# Mutating a minibinder against a Vibrio acyl-CoA synthetase

The target is acyl-CoA synthetase from Vibrio, or possibly one domain of it.

Target sequence: MKKVTVLATALLLSSTAFASTQLNNSATSITTEGFATQEQAMNAGYTLMDEINQMTSSELAKKLPITAYTVSYNSVEVKDIEMHIEAFSKKRGEVQYRAVVDVDYQYESRDS

Starting binder sequence: HHEEEEELEEIFRRNVRILRQQYLFLRRRAERRGEDSEEARRRLFQEYIQKLRRILEEYLRRQRAA

A model of the two together, with the target as the first chain:
Amino acid sequence: MKKVTVLATALLLSSTAFASTQLNNSATSITTEGFATQEQAMNAGYTLMDEINQMTSSELAKKLPITAYTVSYNSVEVKDIEMHIEAFSKKRGEVQYRAVVDVDYQYESRDS
Amino acid sequence: HHEEEEELEEIFRRNVRILRQQYLFLRRRAERRGEDSEEARRRLFQEYIQKLRRILEEYLRRQRAA
């Protein structure tokens, strides 16, 4: 007996769904590598934001996580983009910085 | 067919992982922004469960059709 079957039983008790075109709102984060200074991380973050803002819908569909089985690849749209800097350390006394770019996006799917 | 069934299950497992990661990301972002009220946490969780239900229903539908 598979764990998927047990999960299915627990989740199906409250609704039904019909096949339709659906608008999906989703979000993810993309991080840069680590840098010695916050300024270096910030510049890398701006570069990443620029790259994302220049992508076509098809390119966004390959870059951003999509959980639909059937998606309209020309429907992917960035709705908001934001960056922050994260300090981190892998060894005592050594601090690095990375940019974390948050991307809010939409896409259309034809799943039921 | 075993290969088709395994592909469907793999896609489902991938979608579950992505949804869980997105939920955790949204929780952390809400905390960072100071938007972590009880109502906000409940809304994020309900949305996550709704999305899980949708991908599960689609998986089961495709499994029956396979």
């Amino acid at each position: 007996m598979k764990k998927v079957t047990v999960l299915a039983t627990a989740l199906l008790l409250s609704s039904t769904a019909f096949a339709s075109t659906q608008l999906n709102n989703s979000a993810t984060s993309i991080t840069t590598e680590g840098f010695a200074t916050q300024e270096q991380a910030m510049n890398a973050g701006y570069t990443l934001m620029d790259e994302i803002n220049q992508m076509t819908s098809s390119e966004l569909a390959k870059k951003l996580p999509i959980t639909a089985y059937t998606v309209s690849y020309n429907s992917v749209e960035v709705k908001d983009i934001e960056m922050h800097i994260e300090a981190f350390s892998k060894k005592r006394g050594e601090v690095q910085y990375r940019a974390v770019v948050d991307v809010d996006y939409q896409y259309e799917s034809r799943d039921s | 067919h075993h290969e088709e069934e395994e592909e469907l299950e793999e896609i489902f497992r991938r979608n579950v992982r992505i949804l869980r990661q997105q939920y955790l990301f949204l929780r952390r972002r809400a905390e960072r922004r100071g938007e972590d009220s009880e109502e906000a946490r409940r809304r994020l969780f309900q949305e996550y469960i709704q999305k899980l239900r949708r991908i599960l229903e689609e998986y089961l539908r495709r499994q029956r059709a396979a």

Nothing here is measured in a lab: every structure and every effect is a computed prediction.

## I11V

What happens when I11, in the binder's first helix, is shortened to valine?

Result: I11V is computed to be neutral. Isoleucine rests against the target's Y69, and valine, one carbon smaller, still reaches that ring, so the extra carbon appears dispensable. The starting design remains the running best.

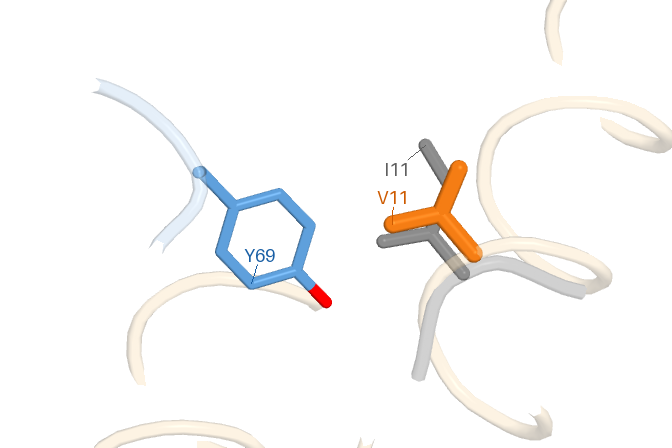
I11V beside target Y69, with the old side chain in gray, the new one in orange and target residues in blue. Dashes in these pictures mark polar contacts in a single prediction; the discussion ignores those that don't recur across predictions.

## I49V

Does the same shortening matter at I49, in the binder's second helix?

Result: Predicted binding is essentially unchanged. Neither isoleucine nor valine makes a lasting contact with the target here, which probably explains the indifference. The mutation is not kept.

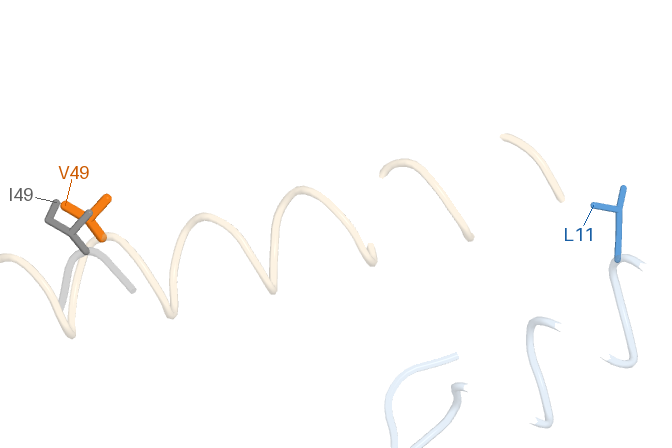
I49V, shown with target L11.

## R33L

How does the binder fare with leucine in place of R33, in its first helix?

Result: This mutant is expected to be a weaker binder. The positive arginine forms a salt bridge with the target's negative E82, while leucine finds no steady partner. Elsewhere, binder L19 loses its contact with target T67, and binder L60 gains contacts with target A8 and L12. The lost bridge may contribute, but so may these other changes or the hydrophobic leucine itself. R33 stays.

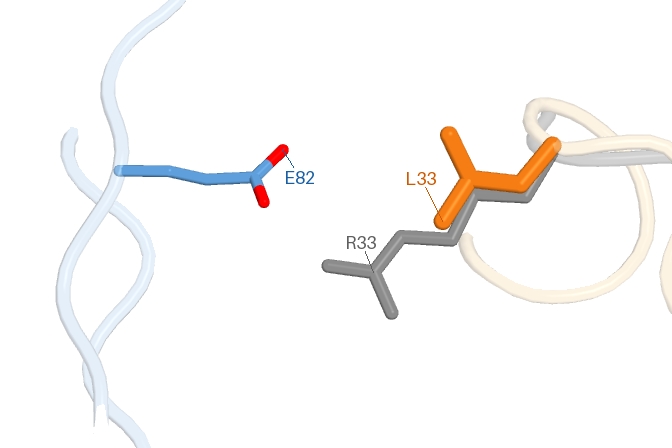
R33L, shown with target E82.

## E58K

Binder E58, in the second helix, lies near the target's D111, and both are negative. What does reversing its charge with lysine do?

Result: The mutation is computed to be strongly unfavorable. Despite the neighboring like charge, glutamate sits against target Y69 and D111 and hydrogen bonds to the backbone of S112. With lysine, the binder cannot be placed reliably on the target, so there are no new contacts to inspect. One apparent repulsion seems a poor guide to the worth of a residue with several partners. The starting design is still the running best.

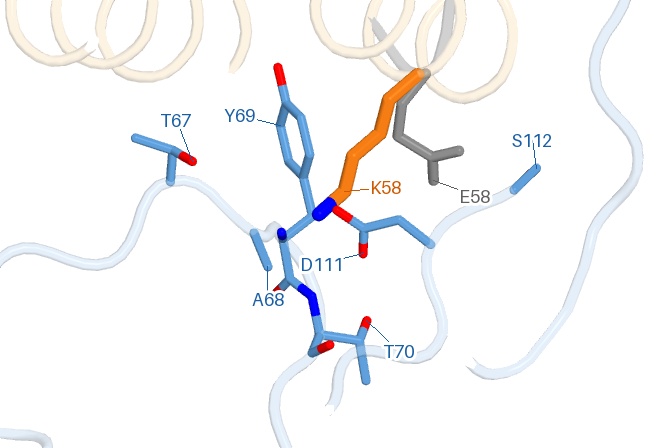
E58K laid onto the earlier design's pose, with target Y69, D111, S112 and their neighbors.

## Q22E

What follows when the binder's Q22, in the first helix, becomes glutamate, similar in shape but negatively charged?

Result: Q22E is computed to be favorable. Glutamine hydrogen bonds to target S26, Y105 and the backbone of A27. Glutamate keeps only the bond to S26 and also nestles against that serine, while binder R54 gains a hydrogen bond to the target's own Q22. A carboxylate is a good acceptor for a serine hydroxyl, so this pairing, perhaps helped by the new R54 bond, may outweigh the bonds given up. The Q22E mutant becomes the running best.

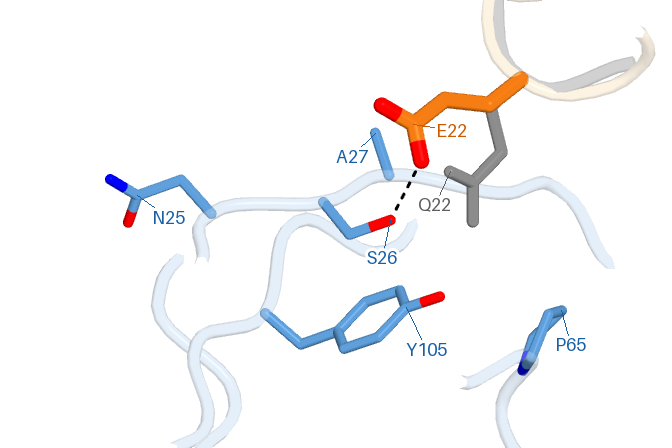
Q22E among target N25, S26, A27, P65 and Y105.

## I11M

Does a longer, more flexible methionine at binder position 11 make a difference?

Result: The mutant is expected to bind about as well as the running best. Methionine meets target Y69 as isoleucine does. Binder L8 and I55 also come against Y69, while binder L19 leaves target T67. With isoleucine, valine and methionine all tolerated, the exact shape of this hydrophobic side chain seems unimportant. I11 is retained.

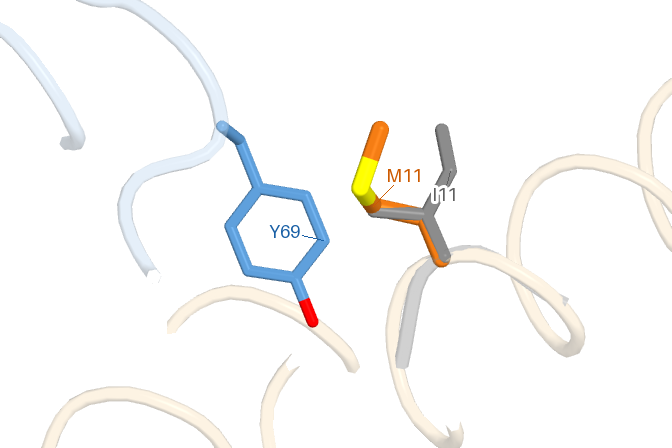
I11M, shown with target Y69.

## R29M

Methionine is long like arginine but uncharged. What happens when it replaces R29 in the binder's first helix?

Result: A much weaker binder is expected. R29 forms a salt bridge with D104 on a target strand, and the mutant yields no trustworthy arrangement of the complex. Methionine cannot pair with a carboxylate, which suggests that length without charge is not enough here. The mutation is dropped.

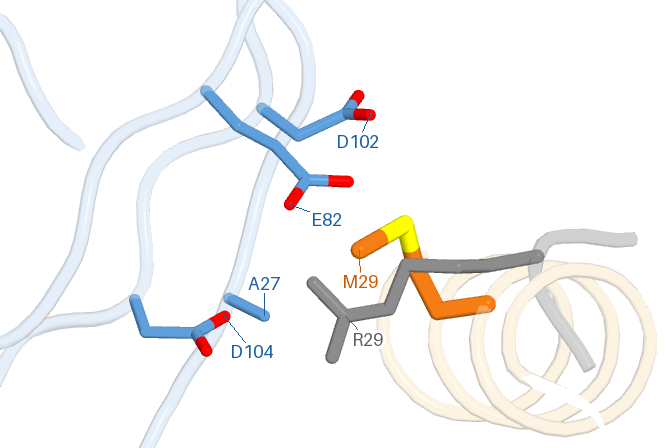
R29M, shown with target A27, E82, D102 and D104.

## F12I

What is the effect of trading the ring of F12, in the binder's first helix, for isoleucine?

Result: The computed effect is negligible. Both side chains only graze target Y69, so there is probably little to gain or lose in the exchange. The running best keeps F12.

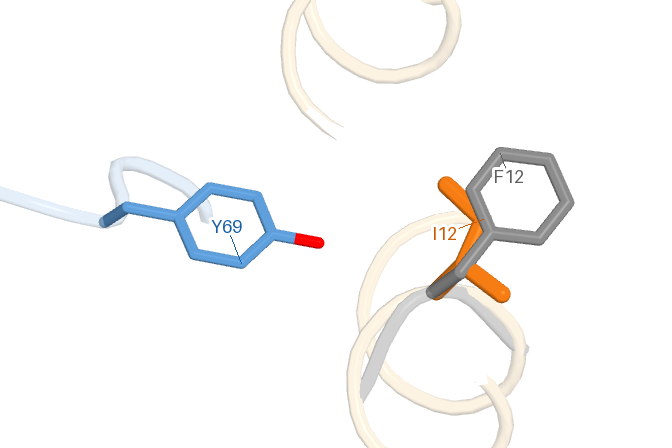
F12I near target Y69, with the old binder laid onto the new pose.

## E22F

How does binder position 22 respond when its new glutamate becomes phenylalanine?

Result: E22F is computed to be highly unfavorable. Glutamate touches target S26 and hydrogen bonds to it, whereas the mutant has no dependable predicted placement. Phenylalanine is bulky and lacks the polar tip that glutamine and glutamate share, so it plausibly suits this polar spot badly. E22 stays.

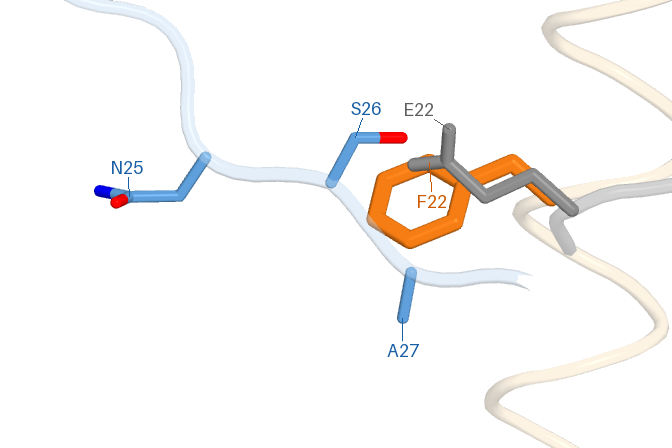
E22F, shown with target N25, S26 and A27.

## N15F

And what does phenylalanine do in place of another polar residue of the binder's first helix, N15?

Result: This mutant is expected to be a stronger binder. Asparagine touches target T67 and hydrogen bonds to its backbone. Phenylalanine gives up that bond but lies across T67, A68 and Y69 of the target loop. Binder R14 also loses its hydrogen bond to the backbone of target I66.

Covering more of the loop's nonpolar surface apparently repays both losses. That is reasonable, since exposed hydrogen bonds compete with water and often contribute little. The running best now carries Q22E and N15F.

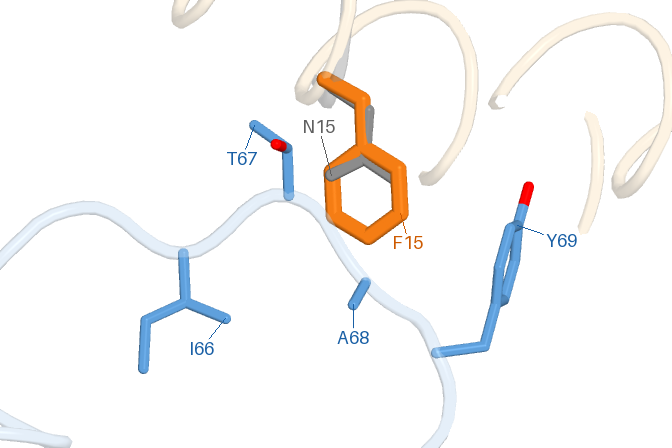
N15F beside target I66, T67, A68 and Y69.

## F25H

What changes when F25, in the binder's first helix, takes the smaller, more polar ring of histidine?

Result: F25H is computed to be neither favorable nor unfavorable. Both rings lie on target A27, T28, S29 and D102, and the mutant adds a contact between binder L26 and target A27. A flat shape may matter more than hydrophobicity on this fairly polar strand surface. F25 is kept.

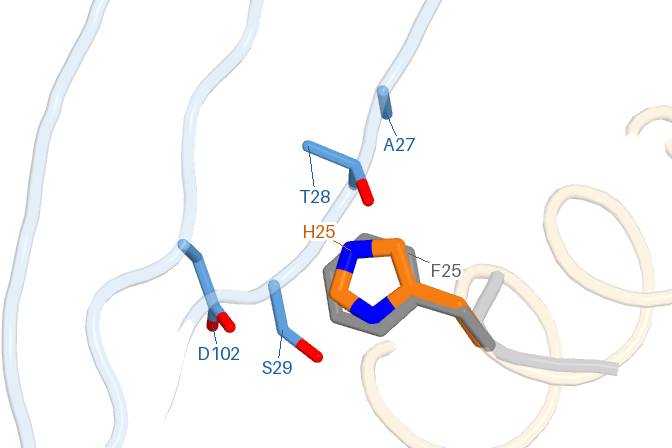
F25H against target A27, T28, S29 and D102.

## E58D

What if binder E58 keeps its charge but is shortened to aspartate?

Result: No real change in binding is expected. Aspartate still touches target Y69 and remains near the like charge of D111, though it no longer presses against D111 or bonds to the S112 backbone. Those two contacts therefore look dispensable, and the trouble with E58K more likely comes from lysine's positive charge or greater length. The running best is unchanged.

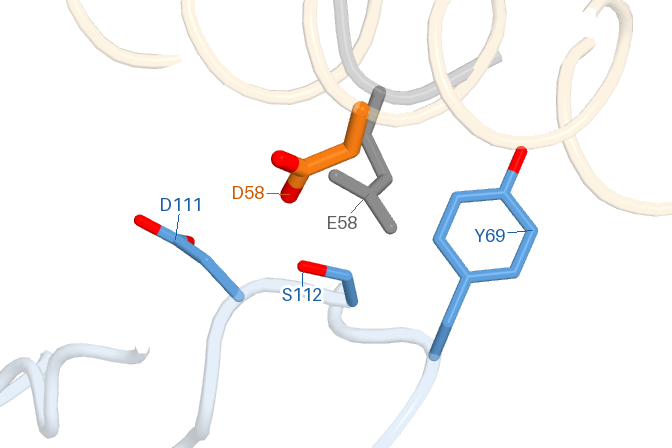
E58D, shown with target Y69, D111 and S112.

## R33N

How does a small, polar asparagine fare in place of binder R33?

Result: The mutation is computed to be roughly neutral. The salt bridge to target E82 disappears, and asparagine makes no persistent contact. The bridge thus seems unnecessary in this design, and its loss alone may not explain R33L. The position may prefer a polar residue, or Q22E and N15F, both absent from the leucine mutant, may cushion the loss. R33 remains.

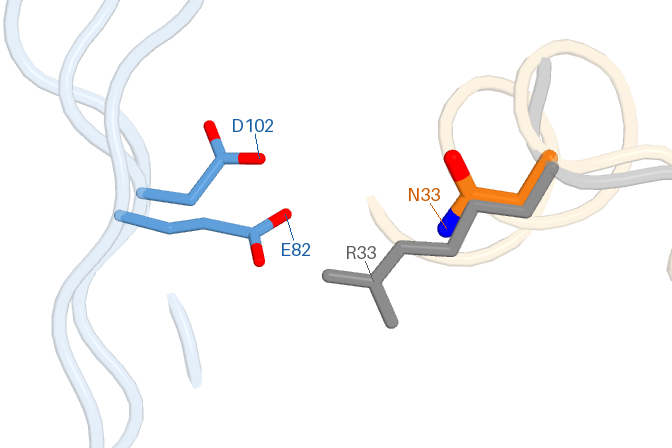
R33N, shown with target E82 and D102.

## K51G

What happens when glycine removes the side chain of K51, in the binder's second helix?

Result: K51G is expected to be a far weaker binder. Lysine donates a hydrogen bond to the backbone of target N25, and with glycine the prediction settles on no convincing complex. Glycine also tends to destabilize helices, so the cause could be the missing bond, a looser helix or both. The mutation is discarded.

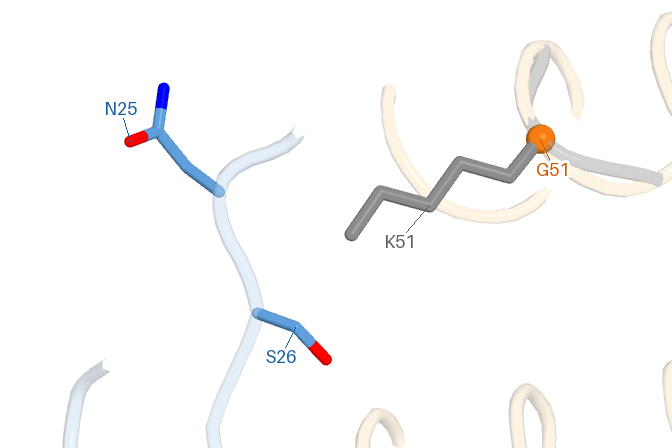
K51G laid onto the earlier design's pose, with target N25 and S26.

## R64A

Does replacing R64 with alanine, near the end of the binder's second helix, have an effect?

Result: Computed binding stays about level. Neither residue holds a contact with the target, so this arginine, unlike R29, appears to play little part in the interface. The mutation is not carried forward.

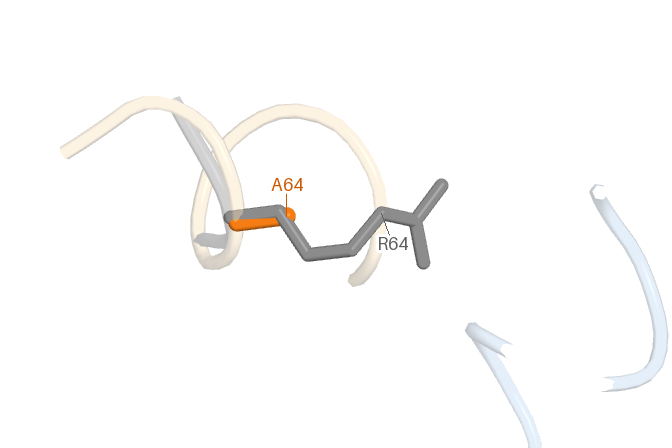
R64A with the old binder laid onto the new pose and no target residue near enough to draw.

## F15P

What does proline do in place of the binder's newly acquired F15?

Result: The change is computed to be very unfavorable. Where phenylalanine spans target T67, A68 and Y69, proline reaches only T67, and the binder shifts on the target. Binder I11 gains a backbone hydrogen bond to target Y69, but binder L19 parts from target T67 and binder E58 moves away from target D111. Proline lacks the backbone NH that a helix relies on, so distortion probably adds to the lost coverage. F15 stays.

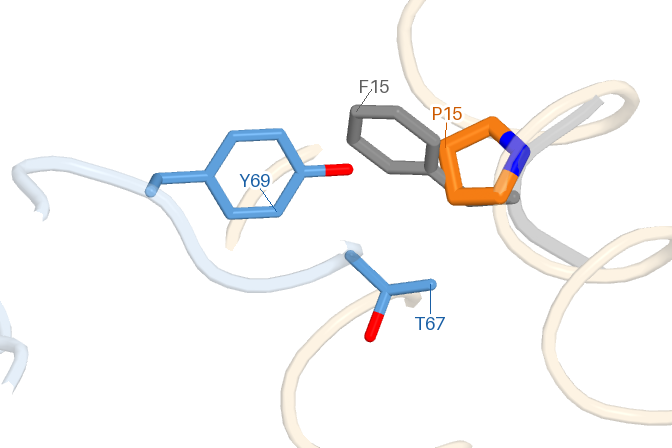
F15P near target T67 and Y69, with the old binder laid onto the new pose.

## R29Y

How does tyrosine, with a ring and a hydroxyl that can donate a hydrogen bond, do in place of binder R29?

Result: A much weaker binder is again expected. Tyrosine cannot reproduce the salt bridge to target D104, and the mutant's position on the target is left uncertain. Two quite different uncharged replacements fare alike, which points to the positive charge as the likely requirement. R29 is retained.

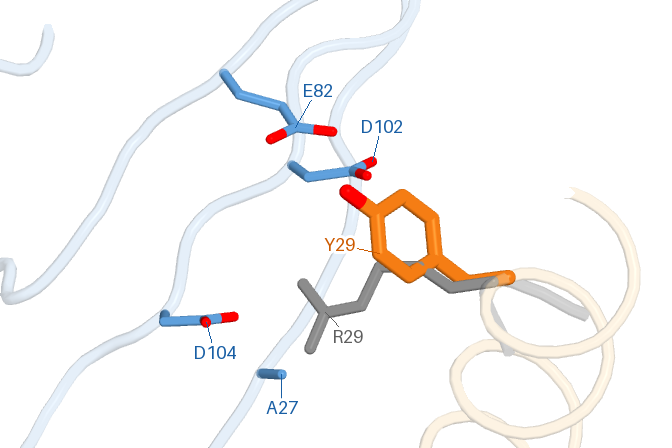
R29Y laid onto the earlier design's pose, with target A27, E82, D102 and D104.

## The final design: Q22E and N15F

The best design overall carries Q22E and N15F. It is expected to be a far stronger binder than the starting design, and its interface is predicted with confidence.

Final binder sequence: HHEEEEELEEIFRRFVRILRQEYLFLRRRAERRGEDSEEARRRLFQEYIQKLRRILEEYLRRQRAA

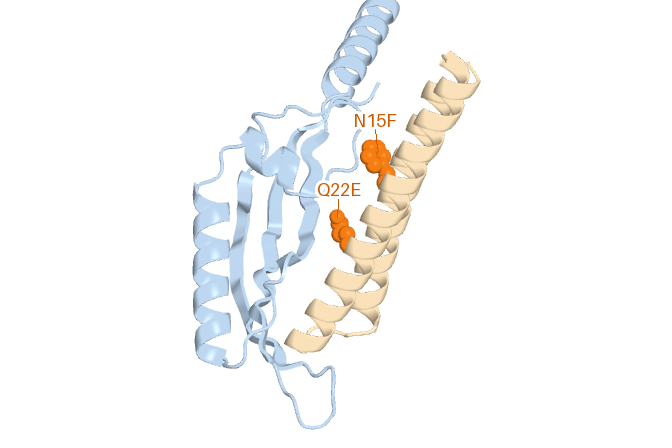
The final complex, with the target in pale blue, the binder in pale orange and the side chains changed by Q22E and N15F as orange spheres.

## What this target wants from a binder

Along the target loop from P65 to Y69, the predictions favor hydrophobic coverage from the binder's first helix. Phenylalanine does best of the residues tried at position 15, and position 11 accepts several nonpolar shapes. Binder I18 and L19 complete this patch, though neither is tested.

On the target's strands, the predictions favor more polar partners: binder E22 for target S26, a positive R29 for target D104, and K51 for the backbone of target N25. Either phenylalanine or histidine serves at binder position 25. Binder R32 pairs with target D102 but is untested, while the bridge from binder R33 to target E82 can be given up for asparagine. At binder position 58, either acidic residue is acceptable despite the nearby target D111.

The changes to avoid in the binder, according to the predictions, are an uncharged residue at 29, a bulky nonpolar ring at 22, lysine at 58, and the helix breakers proline at 15 and glycine at 51. Leucine at 33 carries a smaller penalty. The mutations tried at 12, 49 and 64, which have little or no contact with the target, leave predicted binding about where it is.